Biochemist: The target is a nucleotidyltransferase domain-containing protein from Candidatus Nanohaloarchaeota archaeon SVXNc.

Target sequence: MIKDLTKTEREVLDYFVRTPEEIHVRGLSKKIEVPYSSTRSALNGLEEKGFLESNKESKMTFYYPTEQRFRKAKKVLNLEKLEQSKVSEFLEKELKPEAVVLFGSYLDGRDRAESDIDIAVIGGREKRLDLTSFEKELGRKIQLTRIEDLGNENEEFKNTLANGMVLAGYLDVTS

Starting binder: MSEEEELEELREEAREEGVPEEEFVEAARFLIEEGFSVSFLLRLFRRTRNRSFFRRFRRLFRRR

Computed backbone of the complex, before any changes:
């Protein structure tokens, strides 16, 4: 599992979260600035663990992410990064909301490199926030949706939030 | 922190919140096996007010 990854394997996995296109060992070594032998070992380890597959073309081996195992890993990495950023704590402190809910592709592990992080904030105080430092740390824009009263939202959106992940507070979709 | 110490931290949290220890730890263990740290899970649990948090999170993570 992800807990059993070496530091270099984690760095390689992190690269593919942002850049899913296939790449050969030397190309990746340059991109992540890790020596060739360490990069090759990490790629082999990730393939053995099912996160990557390889394809040999001519005399080069190219690696790319698997659809199922890699997606699960991406969900864990996304949530870990979001928690480490402390953005949920910041939103809780500054807005004192009823709930903070993560939803959309970042939660589902279906995000692309350019995808926003979708966060809904239910209730709380009206306040202008600067999320720039969090966005830089996460490498993504945060799409913040401010909702004063969930009861006023359409049923499709309420279902989306009900199937989201509560990061802080309590979400009541029945009222 | 060892696996035994992490599991004991989860059991203590369950006792403090008055939730069934076995179900709480079993749901958290599933998420730990998928790669979440105990500290992440506990911080998130403490920020939410849902006694069934890990059961809901496990279901959401596994099935979505």
């Amino acid at each position: 599992m992800i807990k059993d990854l070496t530091k270099t394997e984690r760095e390689v996995l992190d690269y593919f979260v942002r850049t899913p296109e296939e790449i050969h060992v030397r190309g990746l070594s340059k991109k992540i600035e890790v020596p060739y032998s360490s990069t090759r070992s990490a790629l082999n380890g990730l393939e053995e663990k099912g996160f990557l597959e390889s394809n040999k073309e001519s005399k080069m081996t190219f690696y790319y992410p698997t659809e199922q195992r890699f997606r699960k890993a991406k969900k864990v990495l996304n949530l870990e990064k979001l928690e480490q950023s402390k953005v949920s704590e910041f939103l809780e402190k500054e807005l004192k909301p009823e709930a903070v809910v993560l939803f959309g592709s970042y939660l589902d592990g279906r995000d692309r490199a350019e995808s926003d992080i979708d966060i809904a904030v239910i209730g709380g105080r009206e306040k202008r926030l600067d999320l720039t430092s969090f966005e830089k740390e996460l490498g993504r824009k945060i799409q913040l949706t401010r909702i004063e009263d969930l009861g006023n939202e359409n049923e499709e959106f309420k279902n989306t939030l009900a199937n989201g992940m509560v990061l802080a507070g309590y979400l009541d979709v029945t009222s | 922190m060892s696996e035994e110490e992490e599991l004991e931290e989860l059991r203590e949290e369950a006792r403090e919140e008055g939730v069934p220890e076995e179900e709480f730890v079993e749901a958290a263990r599933f998420l730990i096996e998928e790669g979440f740290s105990v500290s992440f899970l506990l911080r998130l649990f403490r920020r939410t007010r849902n006694r069934s948090f890990f059961r809901r999170f496990r279901r959401l993570f596994r099935r979505r």

Structural biologist: Every structure and effect here comes from comparing computed predictions, and none is measured.

Biochemist: Is I32V/R62E likely to make the binder stickier toward the target?

Structural biologist: Yes, likely stickier. In the binder's second helix, I32 rests against target K3, whereas V32 hydrogen-bonds to it through its backbone. In the fourth helix, R62 has no steady partner, while E62 grazes target K72, where a negative charge may be more welcome. Binder E3 also gains a salt bridge to target K3, and binder F36 and S37 engage target E80. Neither mutation can be credited alone, and both carry forward.

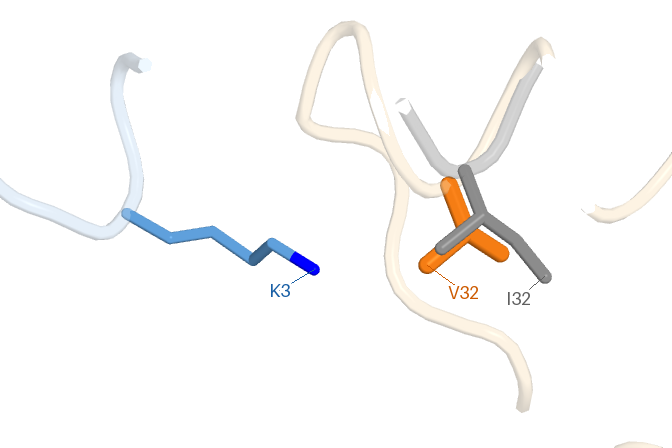
I32V beside target K3, with the old side chain gray, the new one orange and target residues blue. Dashes in these pictures mark polar contacts in a single prediction; the text follows the consensus of the predictions, so the two can differ.

Biochemist: Would you expect V32W/T48M to loosen this binder's hold on the target?

Structural biologist: Yes, the predicted hold loosens sharply. Binder V32 lies by target K3, and T48, in the third helix, against target V166. With both enlarged, the binder cannot be placed reliably. Crowding is plausible at either site.

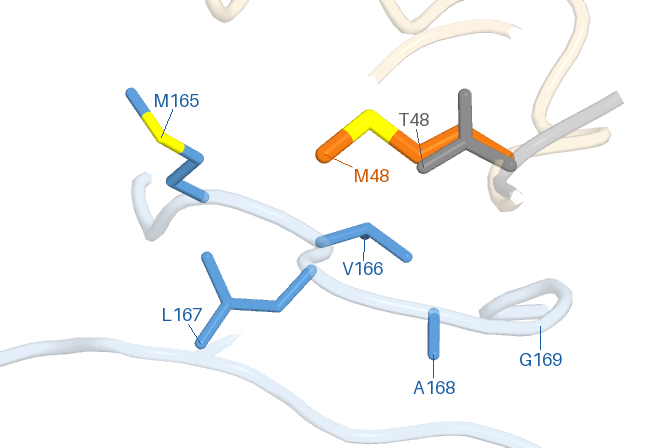
T48M with target residues M165 through G169.

Biochemist: Does F53Q leave binding unchanged?

Structural biologist: No, predicted binding goes down. In the binder's fourth helix, Q53 sits more fully against target V166 than F53 does, but binder F61 and R63 lose their backbone hydrogen bonds to target K75. Perhaps the ring helps position this helix.

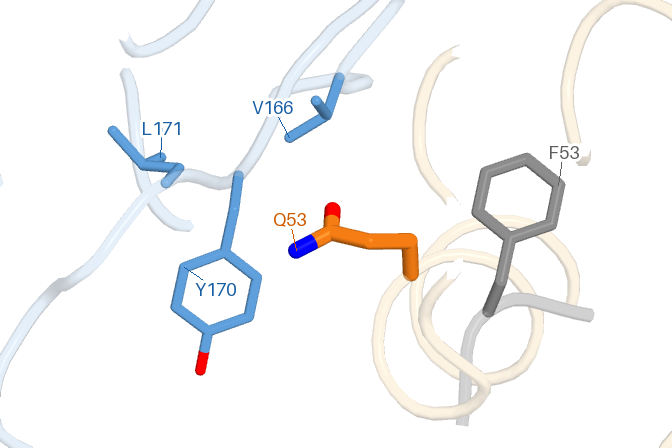
F53Q with target V166, Y170 and L171.

Biochemist: Is F57W likely to make the binder stickier?

Structural biologist: No, likely less sticky. Both rings reach from the fourth helix to target L79 and M165, but binder R63 loses hydrogen bonds to target K75 and N163. The larger ring may nudge the helix out of place.

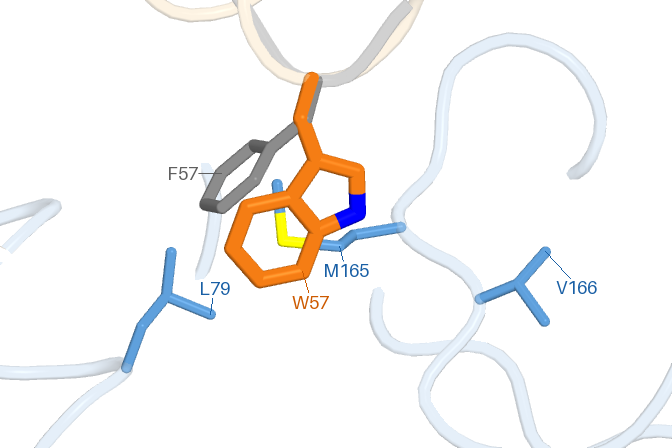
F57W with target L79, M165 and V166.

Biochemist: Would you expect F57N/E62W to loosen the hold?

Structural biologist: Yes, it loosens greatly in the model. Binder N57 keeps target M165 but loses L79, and W62 gives up the faint contact with target K72. Binder L44 and L60 also leave target M165. A polar amide probably suits this greasy patch poorly, though either mutation could be responsible.

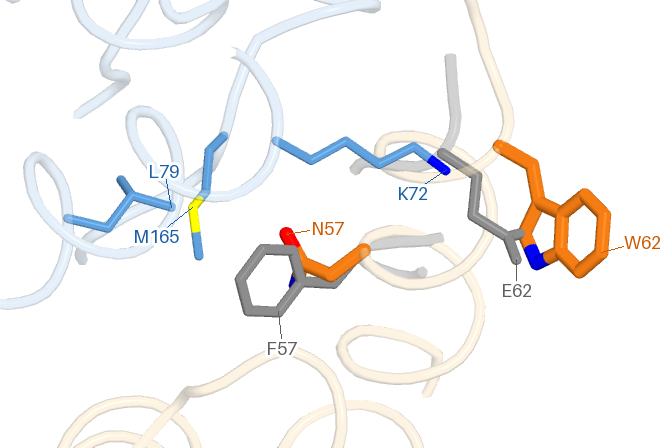
F57N/E62W with target K72, L79 and M165.

Biochemist: Does F61Q/R64K leave binding unchanged?

Structural biologist: No, predicted binding falls steeply, with no dependable placement of the binder. Its F61 ordinarily lies against K72, K75 and V76 on a target helix, while the terminal R64 only brushes target Q68, R71 and R110. I suspect the loss of the hydrophobic ring, but the mutations are not separated.

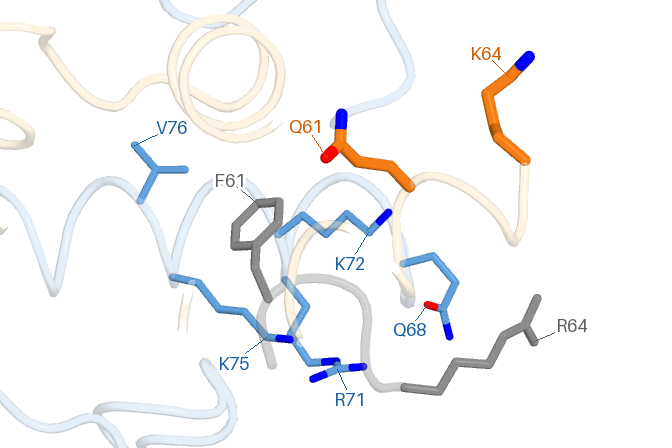
F61Q/R64K laid onto the earlier design's pose, with target Q68, R71, K72, K75 and V76.

Biochemist: Is R47Q likely to make the binder stickier?

Structural biologist: No, likely far less sticky, and the complex becomes uncertain. From the binder's third helix, R47 forms salt bridges with target E83 and E89, contacts E92 and A168, and hydrogen-bonds to the backbone of L167 and G169. Glutamine is shorter and neutral, so it presumably cannot tie this acidic patch to the neighboring strand.

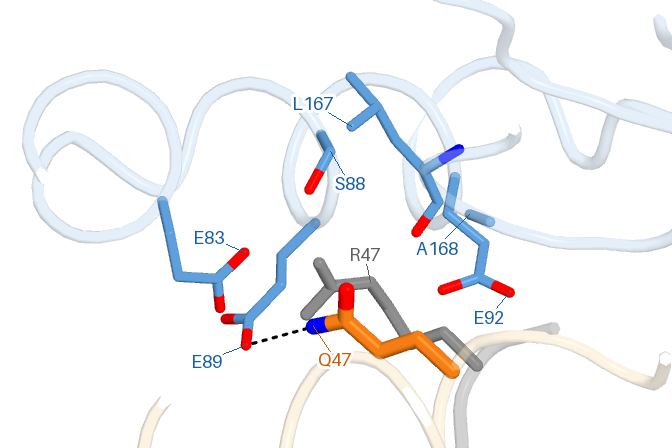
R47Q with target E83, E89, E92, L167 and A168.

Biochemist: Would you expect L60R to loosen the hold?

Structural biologist: Yes, the modelled hold is much looser. Binder L60, in the fourth helix, nestles against target L107, N163 and M165. Arginine adds a salt bridge to target D108 and a hydrogen bond to the N163 backbone, but leaves M165, while binder F36 and S37 lose target E80. The polar gains apparently cannot repay the disrupted packing.

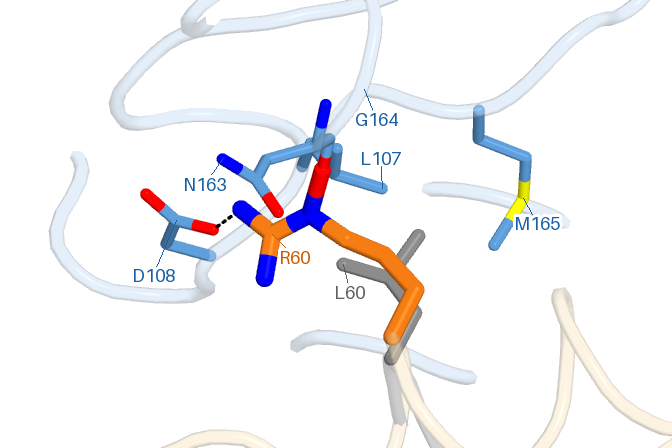
L60R with target L107, D108, N163 and M165.

Biochemist: Does R47S/E62L leave binding unchanged?

Structural biologist: No, predicted binding drops heavily, and no trustworthy arrangement emerges. Binder S47 cannot make arginine's salt bridges to target E83 and E89, and L62 removes the charge near target K72. Given R47Q, losing the arginine could be enough.

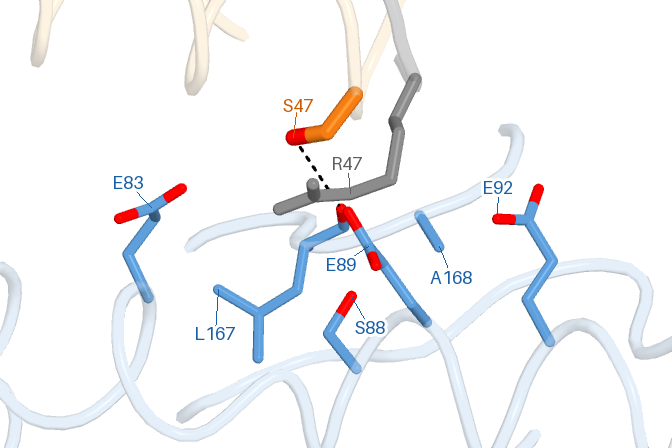
R47S with target E83, E89, E92, L167 and A168.

Biochemist: Is R64S likely to make the binder stickier?

Structural biologist: No, likely about the same. The binder's last residue skims target Q68, R71 and R110 as arginine, and just R71 and R110 as serine, so its side chain seems to contribute little. The best design so far remains I32V/R62E.

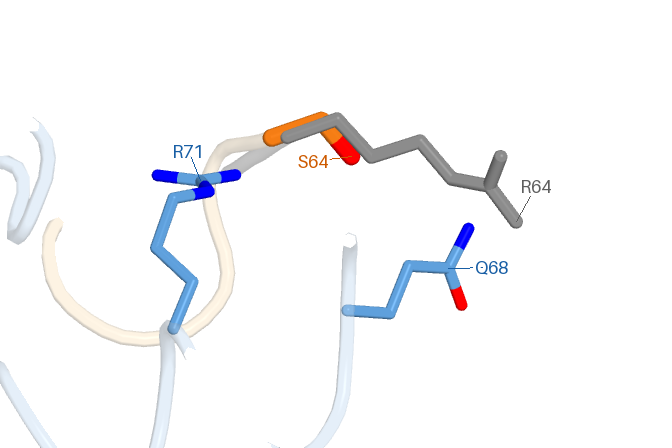
R64S with target Q68 and R71.

Biochemist: Would you expect L60I to loosen the hold?

Structural biologist: No, it is predicted to tighten it. Binder I60 keeps target L107 and M165 while dropping N163, and binder L44 loses target M165. Those contacts do not explain the gain, though isoleucine's branching may fit the hydrophobic site better. L60I joins the best design so far.

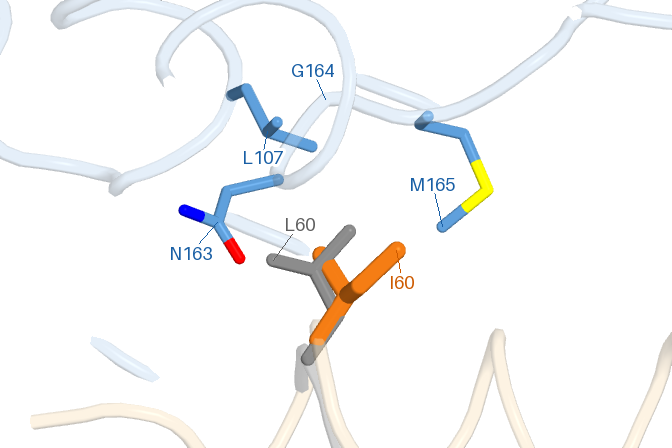
L60I with target L107, N163, G164 and M165.

Biochemist: Does F36Y/E62L leave binding unchanged?

Structural biologist: No, predicted binding goes far down, and the binder's position is unresolved. Its loop residue F36 normally covers target V76, L79 and E80, and E62 now grazes target K75. Burying a hydroxyl could be costly, but so could losing the acid beside the lysines.

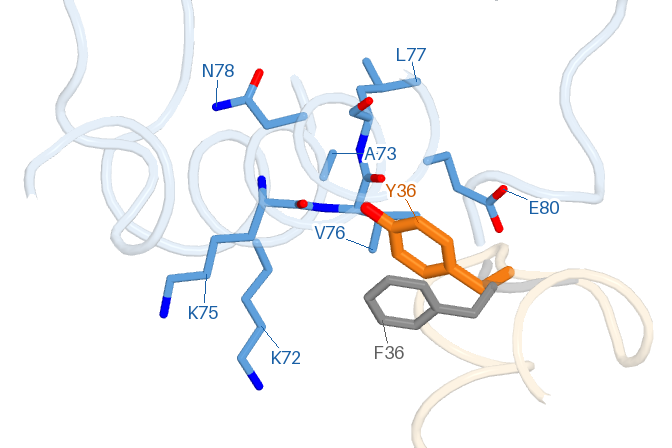
F36Y laid onto the earlier design's pose, with target residues including K75, V76 and E80.

Biochemist: Is F36W/I60A likely to make the binder stickier?

Structural biologist: No, likely much less sticky. Binder W36 keeps target V76 and L79 but loses E80, as do binder S37 and F40. Binder A60 loses target L107 and hardly reaches M165. Excess bulk in the loop, a gap at position 60, or both could account for it.

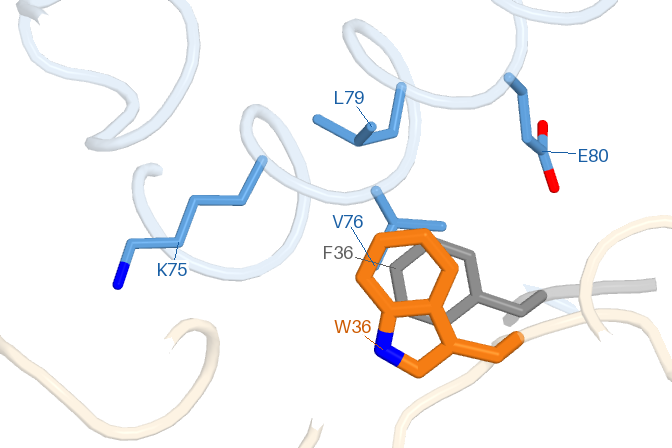
F36W with target K75, V76, L79 and E80.

Biochemist: Would you expect F57Y to loosen the hold?

Structural biologist: Yes, the computed hold loosens. Binder Y57 keeps target M165 but loses L79. The added hydroxyl may be too bulky or too polar for this nonpolar site.

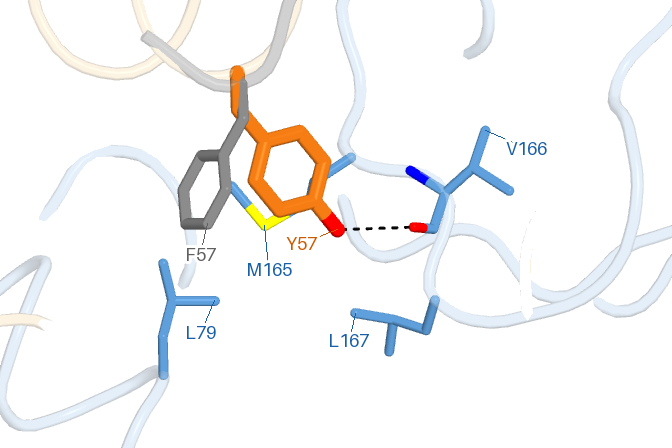
F57Y with target L79, M165, V166 and L167.

Biochemist: Does F57L/F61M leave binding unchanged?

Structural biologist: No, predicted binding goes up substantially. Binder L57 keeps target M165 and loses L79, so that loss alone need not be harmful. Binder M61 retains target K72, K75 and V76, and the backbone hydrogen bond to K75 passes to binder I60. Binder T48 gains target L167, and binder F53 gains target M165. Slimmer hydrophobic side chains may let the fourth helix settle better, though the credit belongs to the pair. Both carry forward.

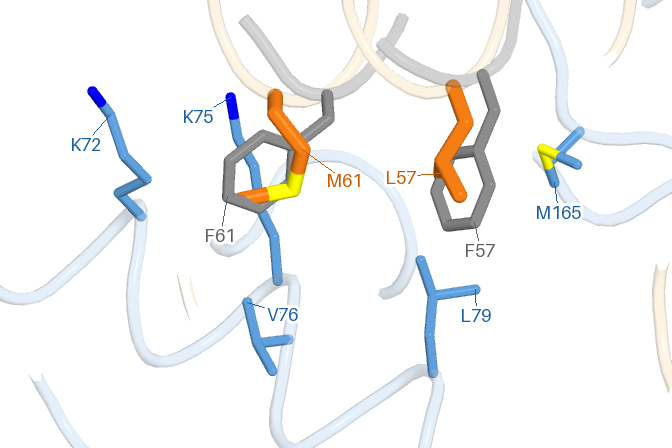
F57L/F61M with target K72, K75, V76, L79 and M165.

Biochemist: Is A27N/F40L likely to make the binder stickier?

Structural biologist: No, likely less sticky. Binder position 27, in the second helix, has no steady target contact either way. In the third helix, L40 keeps target E80 and E83 but loses L79, which binder L44 picks up. Binder F36 and S37 also lose target E80. The missing ring is the likelier cause, but N27 could affect the fold.

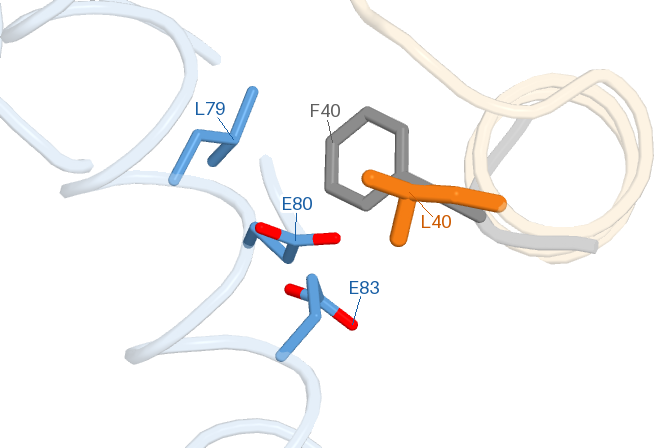
F40L with target L79, E80 and E83.

Biochemist: Would you expect L44A to loosen the hold?

Structural biologist: Yes, it is predicted to loosen drastically, leaving no credible complex. Binder L44 reaches from the third helix to M165 and L167 on a target strand. Alanine probably leaves a hollow in the middle of the interface.

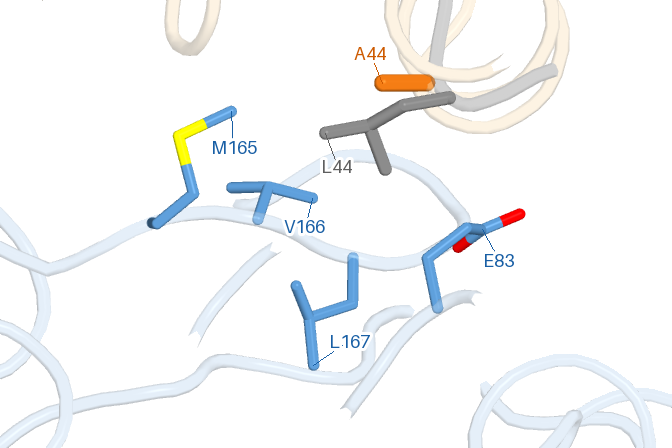
L44A laid onto the earlier design's pose, with target E83, M165, V166 and L167.

Biochemist: Which design comes out best overall?

Structural biologist: The one carrying I32V/F57L/L60I/F61M/R62E. It has a confidently modelled interface and far better predicted binding than the start.

Final binder: MSEEEELEELREEAREEGVPEEEFVEAARFLVEEGFSVSFLLRLFRRTRNRSFFRRLRRIMERR

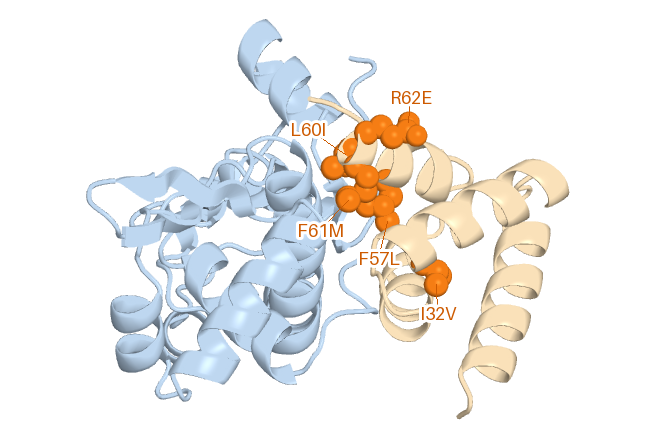
The final complex, with the target pale blue, the binder pale orange and the side chains that differ from the start as orange spheres.

Biochemist: What does this target want from a binder?

Structural biologist: The predictions favor hydrophobic coverage of target V76, L79, L107, M165 and L167, anchored by binder R47 at target E83 and E89. They favor leucine at binder position 44, isoleucine at 60, and leucine at 57 paired with methionine at 61. Phenylalanine is worth keeping at binder positions 36, 40 and 53, although the evidence for 36 and 40 comes from double mutants. At the edges, binder V32 and E62 are favored together, and position 64 tolerates serine.

They argue against replacing binder R47, shrinking L44, or putting larger or more polar side chains at 57. Arginine at 60 is disfavored despite its new salt bridge, which suggests that a close hydrophobic fit matters more there than added polar contacts.